Biochemist: The target is a single-stranded DNA-binding protein from Rountreeviridae.

Its sequence is: MALQFNTIGFINFNKDYNKVLKSGAITVSFTSSTKNKDGEYETQYFNGLIPAKLAQHVKPFLNKELVKISGIASQAQKGYINFTILEVQQYKKETKSDVTDNDLPF

The starting antibody Fv is: VH: EVQLQQSGAELVKPGSSVKISCKTSGDTDTDYDINWVKQSHGKSLEWIGNIFTDTGDTRYNQKFKGKATLTVDKSSSTAYIQLNSLTSEDSAVYYCARQEFDEGRFIYTGMQYWGQGTTLTVSS VL: DIVMTQSPASLSASVGDTVTITCRASEFIKAELTWYQQKQGGSPQLLVYAKDSRADAVPSRFSGSGSGTQFSLKINRLQPEDFGTYYCQHGFFSNSAFGGGTKLEIK

Co-folded model of the target and the binder:
């Protein structure tokens, strides 16, 4: 059984940081925020992979409002942690973004 | 292994144009980005733009829009920068550099492979 | 736009010394911080990417560190081949900026 994760955050694709792989999988940046003892949110940034079969399903959520993100974590080279995203769901009914689907290279 | 060979030094007059080439040898089976970087004498590095060799997609530093045009010829594995309307401020060494994507970490590395540089002198 | 400020602008040191070069960003940045070395007469060469990941074949005496707005390159036990100019770079492509460089000279 793989190590599982879930969070609420933004999931973003930016061609300056992310890439469409030959397999059709895409890399993304996603966030997770925690509340510190002073009541302030601290945002962490992670790199993730969306498998090729899910890329089109996830596309409408990229660069939009908050979403629910879940998947598995695994150990990579030199102890880095890889995140494979297996599910993205709307967190709120209505999301808006200045980025259009026409800006995505897939 | 991977090597980038640039065309030779250029001495040109103000107002003219020049085209500098960057030929990649070695591993050309993968898709990669070719960056162009300017270094004026005694100054730091400036990123001009890049071209993704698979699609021909380009990005430009705002400062160099209209000055530089990036192209690639996939059949010869050669990238080009054309510099237009040259002035003395364009005199510099121009580098091409290949940037890799680390698929094991889902991040770009830095510019791993560099050409030898092409000196451009714009003189009246 | 993010401005990268390197310090010192120049540094004299002896073979065997340990030196630290600093790069400061004008605002918080992610870990996309890269270090290059340029020897006199040569092209830049990649030393460190992602703030602390050494590129292939780079000696372990080079180490990068930092977070937020302040980043450092440390060089232990300087060798004759280490003299030259060092540049940091924030980000990639359109979201990138180089520092002004640090010239490392033999004392």

Where does it sit?

Structural biologist: Across the target's K15 to K22 loop and strands bearing T27, N47 and Y80. Every structure and binding change here is a computational prediction, not an observation. Binder residues are marked heavy or light, and the rest are the target's. Numbering runs sequentially along each chain.

Biochemist: Heavy Y108 rests on D16 and Y17, while heavy I107 grazes N47 and light S94 grazes D16. Suppose heavy I107P, heavy Y108F and light S94T are introduced. What happens to binding?

Structural biologist: It is predicted to weaken sharply, with no reliable pose. Proline may distort the heavy CDR3 loop. The starting design stays the parent.

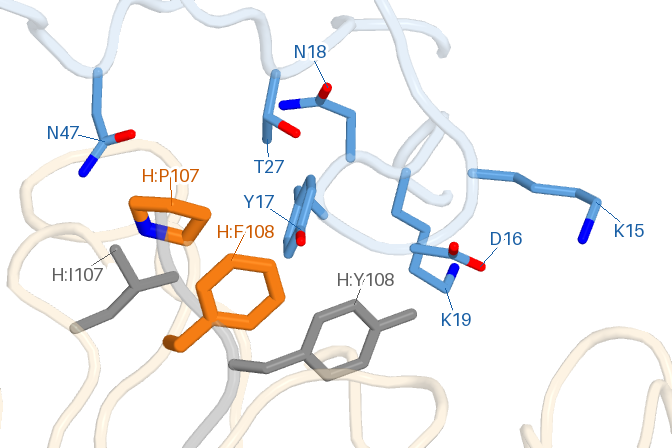
Heavy I107P and Y108F near D16, Y17 and N47, with old side chains gray, new ones orange and target residues blue. These views use one predicted model apiece and draw its polar contacts as dashes; the text counts only contacts that most of the models share.

Biochemist: Heavy F101 lies against K19, L21 and T27, and light F92 against Y17. Is heavy F101K with light F92Y a stronger or weaker candidate?

Structural biologist: Much weaker, the prediction says. Its placement is uncertain, but lysine may put charge where L21 favors a nonpolar partner.

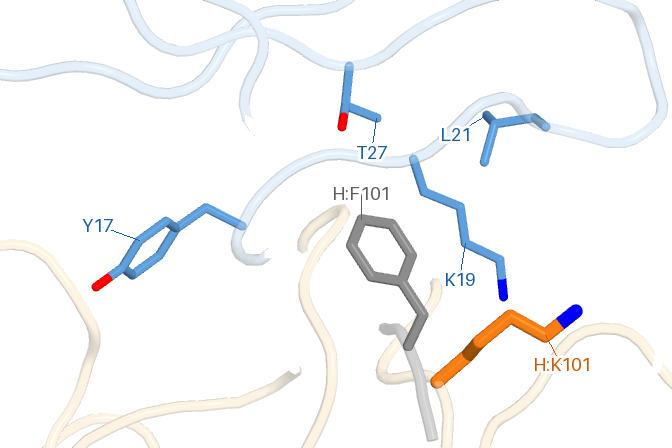
Heavy F101K overlaid on the parent's pose, near K19, L21 and T27.

Biochemist: Heavy R105 contacts Y80. If heavy R105K is made with heavy Y108E and light F92Y, both beside Y17, does binding suffer?

Structural biologist: Yes, severely in the model, and no clear pose emerges. The glutamate could repel D16.

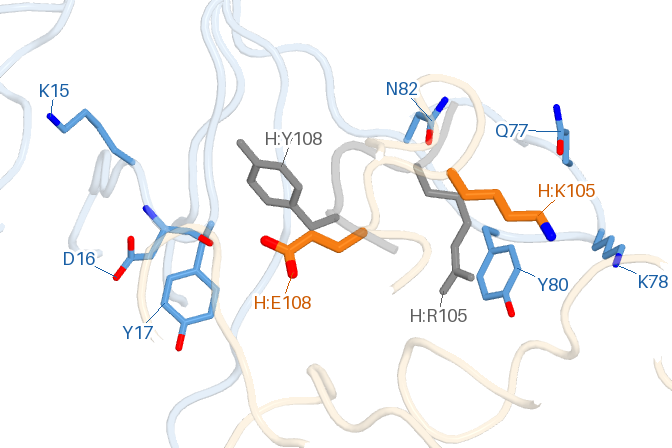
Heavy R105K and Y108E overlaid on the parent's pose, near D16, Y17 and Y80.

Biochemist: Would heavy R105I, at Y80, and heavy Y108F, at D16 and Y17, tighten or loosen the grip?

Structural biologist: Loosen it, by prediction. Tyrosine's hydroxyl may matter, but there are no dependable contacts to judge from.

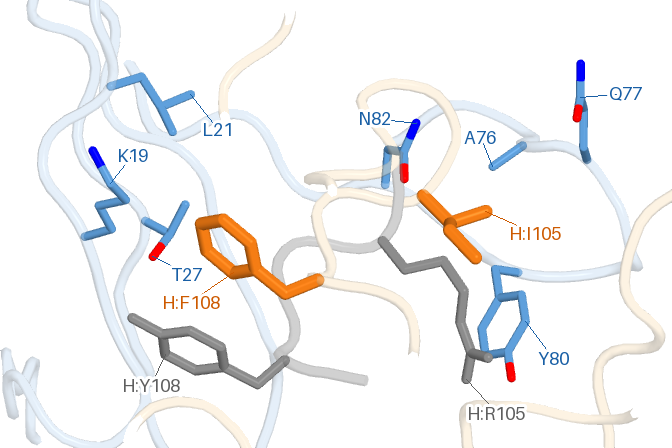
Heavy R105I and Y108F with K19, Q77 and Y80.

Biochemist: Light N95 hydrogen-bonds to D16, and light D52 has no regular partner. How is binding affected by light D52N and N95Y?

Structural biologist: Very negatively, as computed, with the pose unresolved. A bulky ring probably cannot reproduce asparagine's bond.

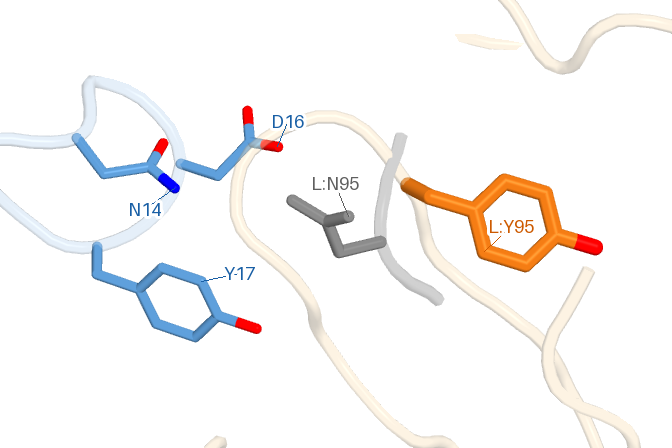
Light N95Y overlaid on the parent's pose, near D16 and Y17.

Biochemist: Heavy T30 brushes K22, and light E32 joins heavy Y108 on Y17. Suppose we introduce heavy T30Q, heavy Y108V and light E32L?

Structural biologist: Expected binding falls steeply, without a trustworthy pose. Valine may be too short to cover D16 and Y17.

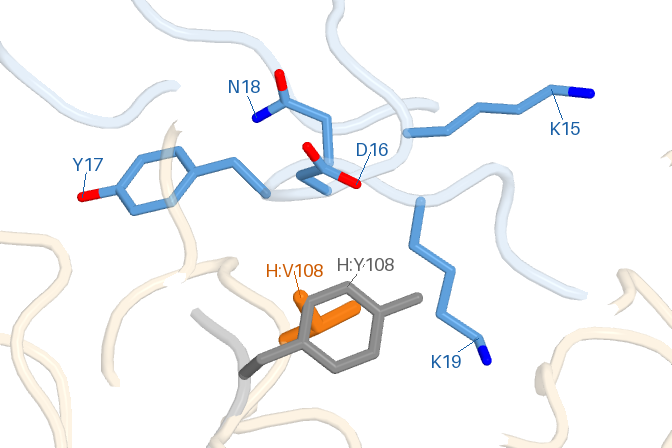
Heavy Y108V beside D16 and Y17.

Biochemist: Heavy F106 nestles against T27, N47, G48, L49 and N82. Is heavy F106Y stronger or weaker when combined with heavy Y108V and light E32T, both at Y17?

Structural biologist: Far weaker in prediction, and not confidently placed. The added hydroxyl may fit poorly against the strands while Y17's partners shrink.

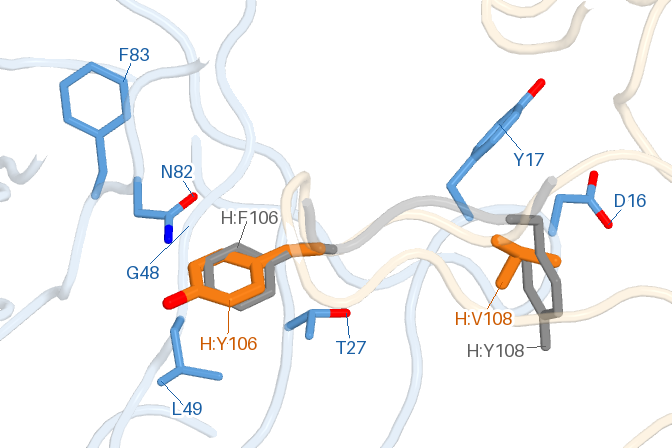
Heavy F106Y and Y108V with Y17, G48 and L49.

Biochemist: Light S53 hydrogen-bonds to Y80. If light S53M accompanies heavy F106S on those strands, does binding suffer?

Structural biologist: Yes, a large loss is predicted, with no settled pose. Serine likely leaves that patch uncovered, and methionine lacks the bonding hydroxyl.

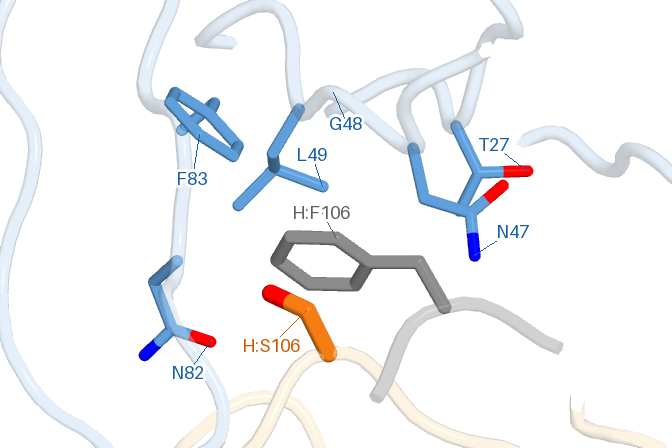
Heavy F106S near N47, G48 and L49.

Biochemist: Would heavy F101W, by L21, and heavy Y108Q, by Y17, tighten or loosen the grip?

Structural biologist: Loosen it greatly, the model suggests. The geometry is unreliable, though tryptophan may crowd its site while glutamine gives up ring packing.

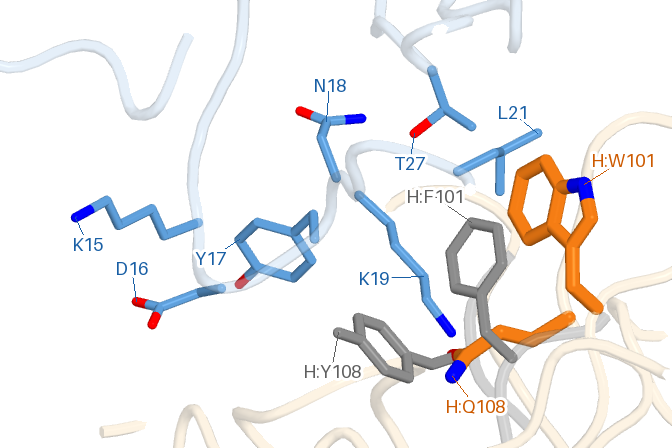
Heavy F101W and Y108Q with Y17, K19 and L21.

Biochemist: How is binding affected by heavy R105W, at Y80, and heavy F106I, at G48 and L49?

Structural biologist: Predicted binding is much poorer, with no convincing pose. Tryptophan's bulk or isoleucine's branching near the backbone could be responsible.

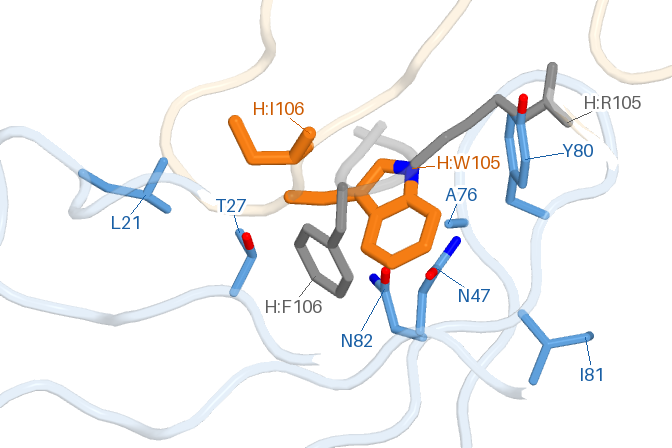
Heavy R105W and F106I with T27, N47 and Y80.

Biochemist: Suppose those same positions take heavy R105I and F106L, while light F92P replaces a ring on Y17. What happens?

Structural biologist: Predicted binding improves greatly, and this mutant becomes the parent. Heavy I105 lies against Q77 and Y80, heavy L106 covers G48 and L49, and light P92 has no lasting contact. Heavy I107 reaches Y80, and salt bridges link heavy D57 to K15 and heavy D102 to K78. Heavy F52 leaves K19, and heavy R59 loses its bond to K15's backbone.

Smaller nonpolar side chains may let the interface reseat. No single mutation earns the credit, and heavy R105I also appears in a losing mutant.

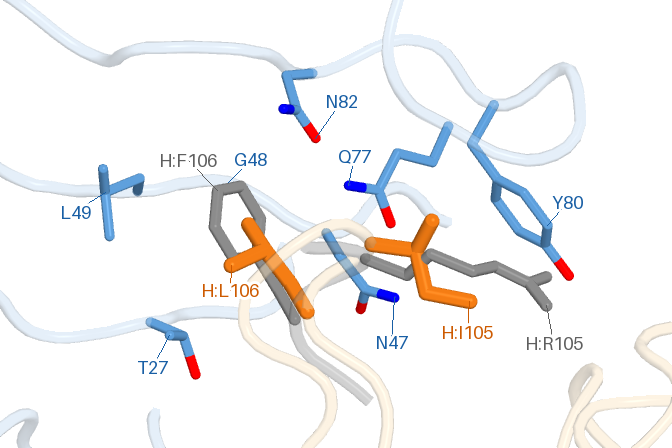
Heavy R105I and F106L with G48, L49, Q77 and Y80.

Biochemist: Now heavy Y108 and light F93 both contact D16 and Y17, and the former also bonds to N18's backbone. Is a mutant with heavy Y108N, light F93E and, at Q77 and Y80, heavy I105Q stronger or weaker?

Structural biologist: Far weaker as modelled, with no credible pose. Polar replacements probably sacrifice packing, and glutamate may repel D16.

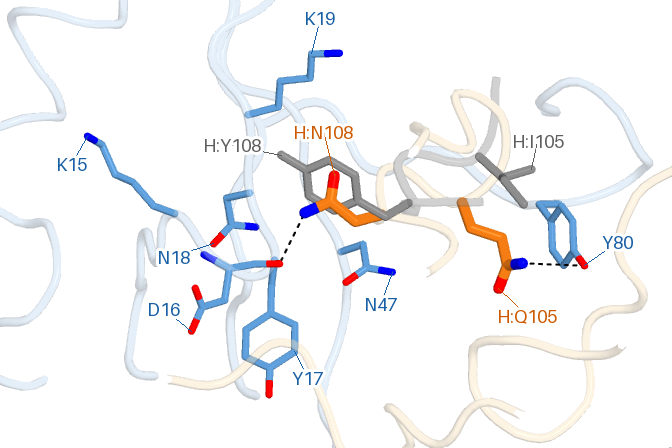
Heavy I105Q and Y108N with Y17, N18 and Y80.

Biochemist: Heavy D29, light A50 and light S94 only skim K22, Y80 and D16, respectively. With heavy D29E, light A50K and light S94G, does binding suffer?

Structural biologist: No, it is expected to hold steady, so the parent stays. Heavy E29 makes a backbone hydrogen bond with K22, while both light replacements remain marginal. Heavy D31 meets K19 and light D56 pairs with K78, but heavy Y108 loses its N18 bond. Gains and losses may cancel.

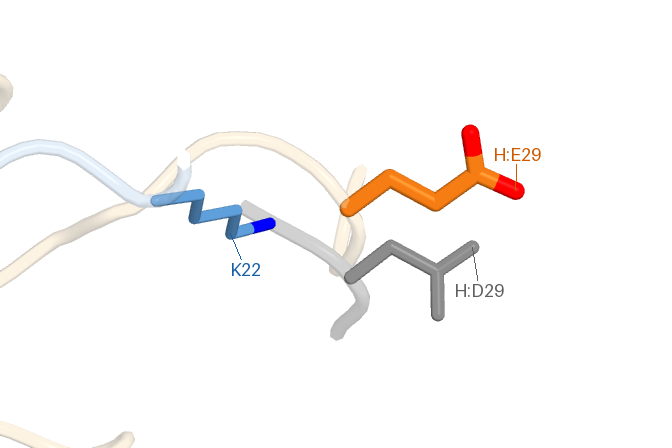
Heavy D29E beside K22.

Biochemist: Heavy I107 leans on Y80, and light K30 on Y17. Would heavy I107M and light K30R tighten or loosen the grip?

Structural biologist: Tighten it, by prediction, and both carry forward. Heavy M107 keeps Y80, light R30 lies against Y45, and heavy L106 adds N47. Flexible methionine and arginine's flat end may both suit tyrosine rings.

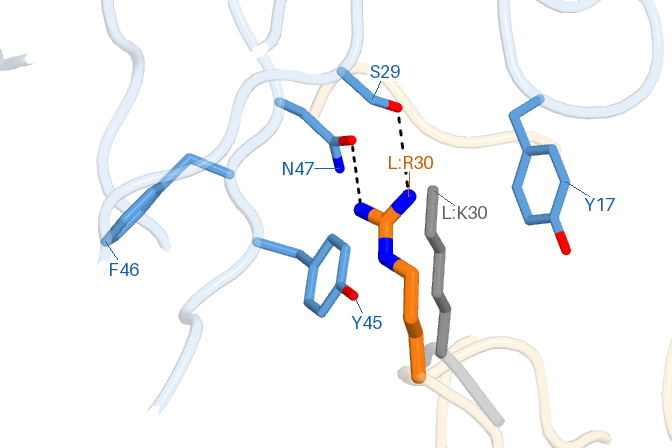
Light K30R near Y17 and Y45.

Biochemist: Heavy I105 still contacts Q77 and Y80, and light R54 hardly reaches K78. How is binding affected by heavy I105L and light R54K?

Structural biologist: Negatively, in the model, so neither is kept. Heavy L105 retains both partners, light K54 makes a backbone hydrogen bond with K78, and light D52 bonds to Y80. However, heavy M107 comes off Y80 and heavy Y108 off D16. That lost packing may outweigh the new bonds.

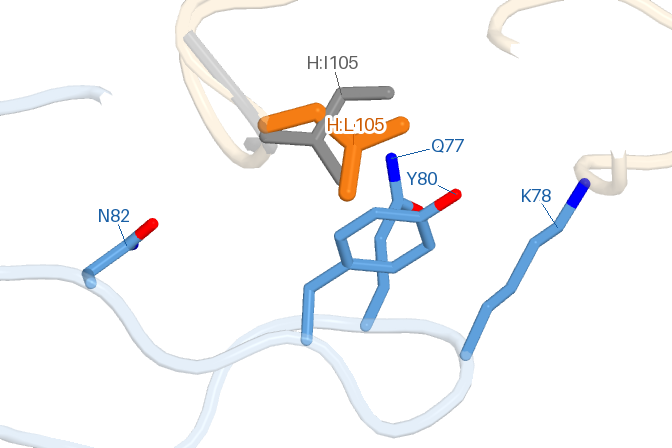
Heavy I105L near Q77 and Y80.

Biochemist: Heavy D57 forms a salt bridge with K15, and light F93 covers D16 and Y17. Suppose heavy D57E and light F93P are introduced?

Structural biologist: Computed binding improves, making this the parent. Heavy E57 keeps the bridge and adds packing against K15, plausibly through its extra length. Light P93 only grazes D16, but light P92 now meets D16 and Y17, and heavy D29 meets K22. Adjacent prolines may reshape the light CDR3 loop favorably.

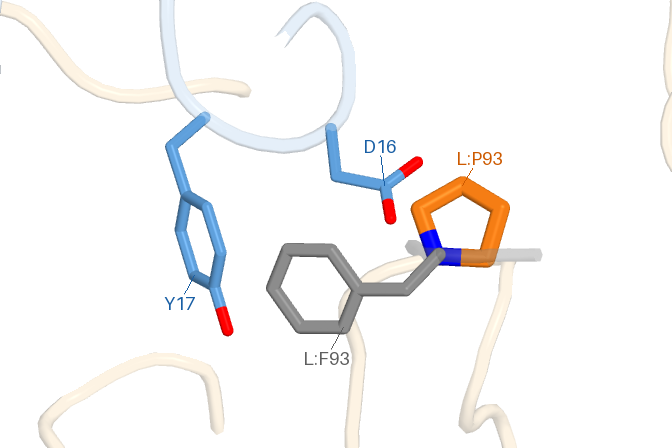
Light F93P beside D16 and Y17.

Biochemist: Which design is best overall?

Structural biologist: That one, carrying heavy D57E, R105I, F106L and I107M with light K30R, F92P and F93P. It is predicted to bind far better than the start, with a confidently modelled interface.

Its sequence is: VH: EVQLQQSGAELVKPGSSVKISCKTSGDTDTDYDINWVKQSHGKSLEWIGNIFTDTGETRYNQKFKGKATLTVDKSSSTAYIQLNSLTSEDSAVYYCARQEFDEGILMYTGMQYWGQGTTLTVSS VL: DIVMTQSPASLSASVGDTVTITCRASEFIRAELTWYQQKQGGSPQLLVYAKDSRADAVPSRFSGSGSGTQFSLKINRLQPEDFGTYYCQHGPPSNSAFGGGTKLEIK

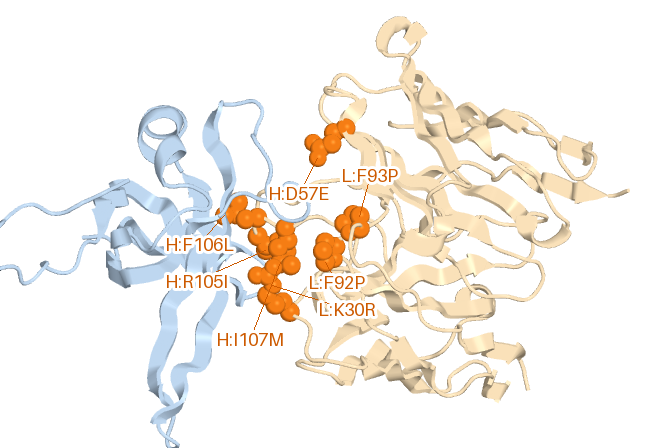
The whole final complex, with the target pale blue, the binder pale orange and side chains that differ from the start as orange spheres.

Biochemist: So what does this target want from a binder?

Structural biologist: The predictions favor heavy CDR3 as the core, with aromatics facing the target's loop: heavy F101 on K19 and L21, and heavy Y108 on D16 and Y17. Against the strands they favor nonpolar chains without rings: heavy L106 on N47 to L49, and heavy I105 and M107 on Y80. Around these, acidic heavy D31, E57 and D102 pair with K19, K15 and K78, and heavy R59 with D16. Light R30 spans Y17 and Y45, and compact light P92 sits on D16 and Y17.

They disfavor replacing heavy F101 or Y108, putting polar groups at heavy 106, and adding acids beside D16. Shape seems to matter too, since swaps between leucine and isoleucine at heavy 105 or 106 appear in losing mutants. Every mutant combines mutations, so these preferences for individual positions remain inferences.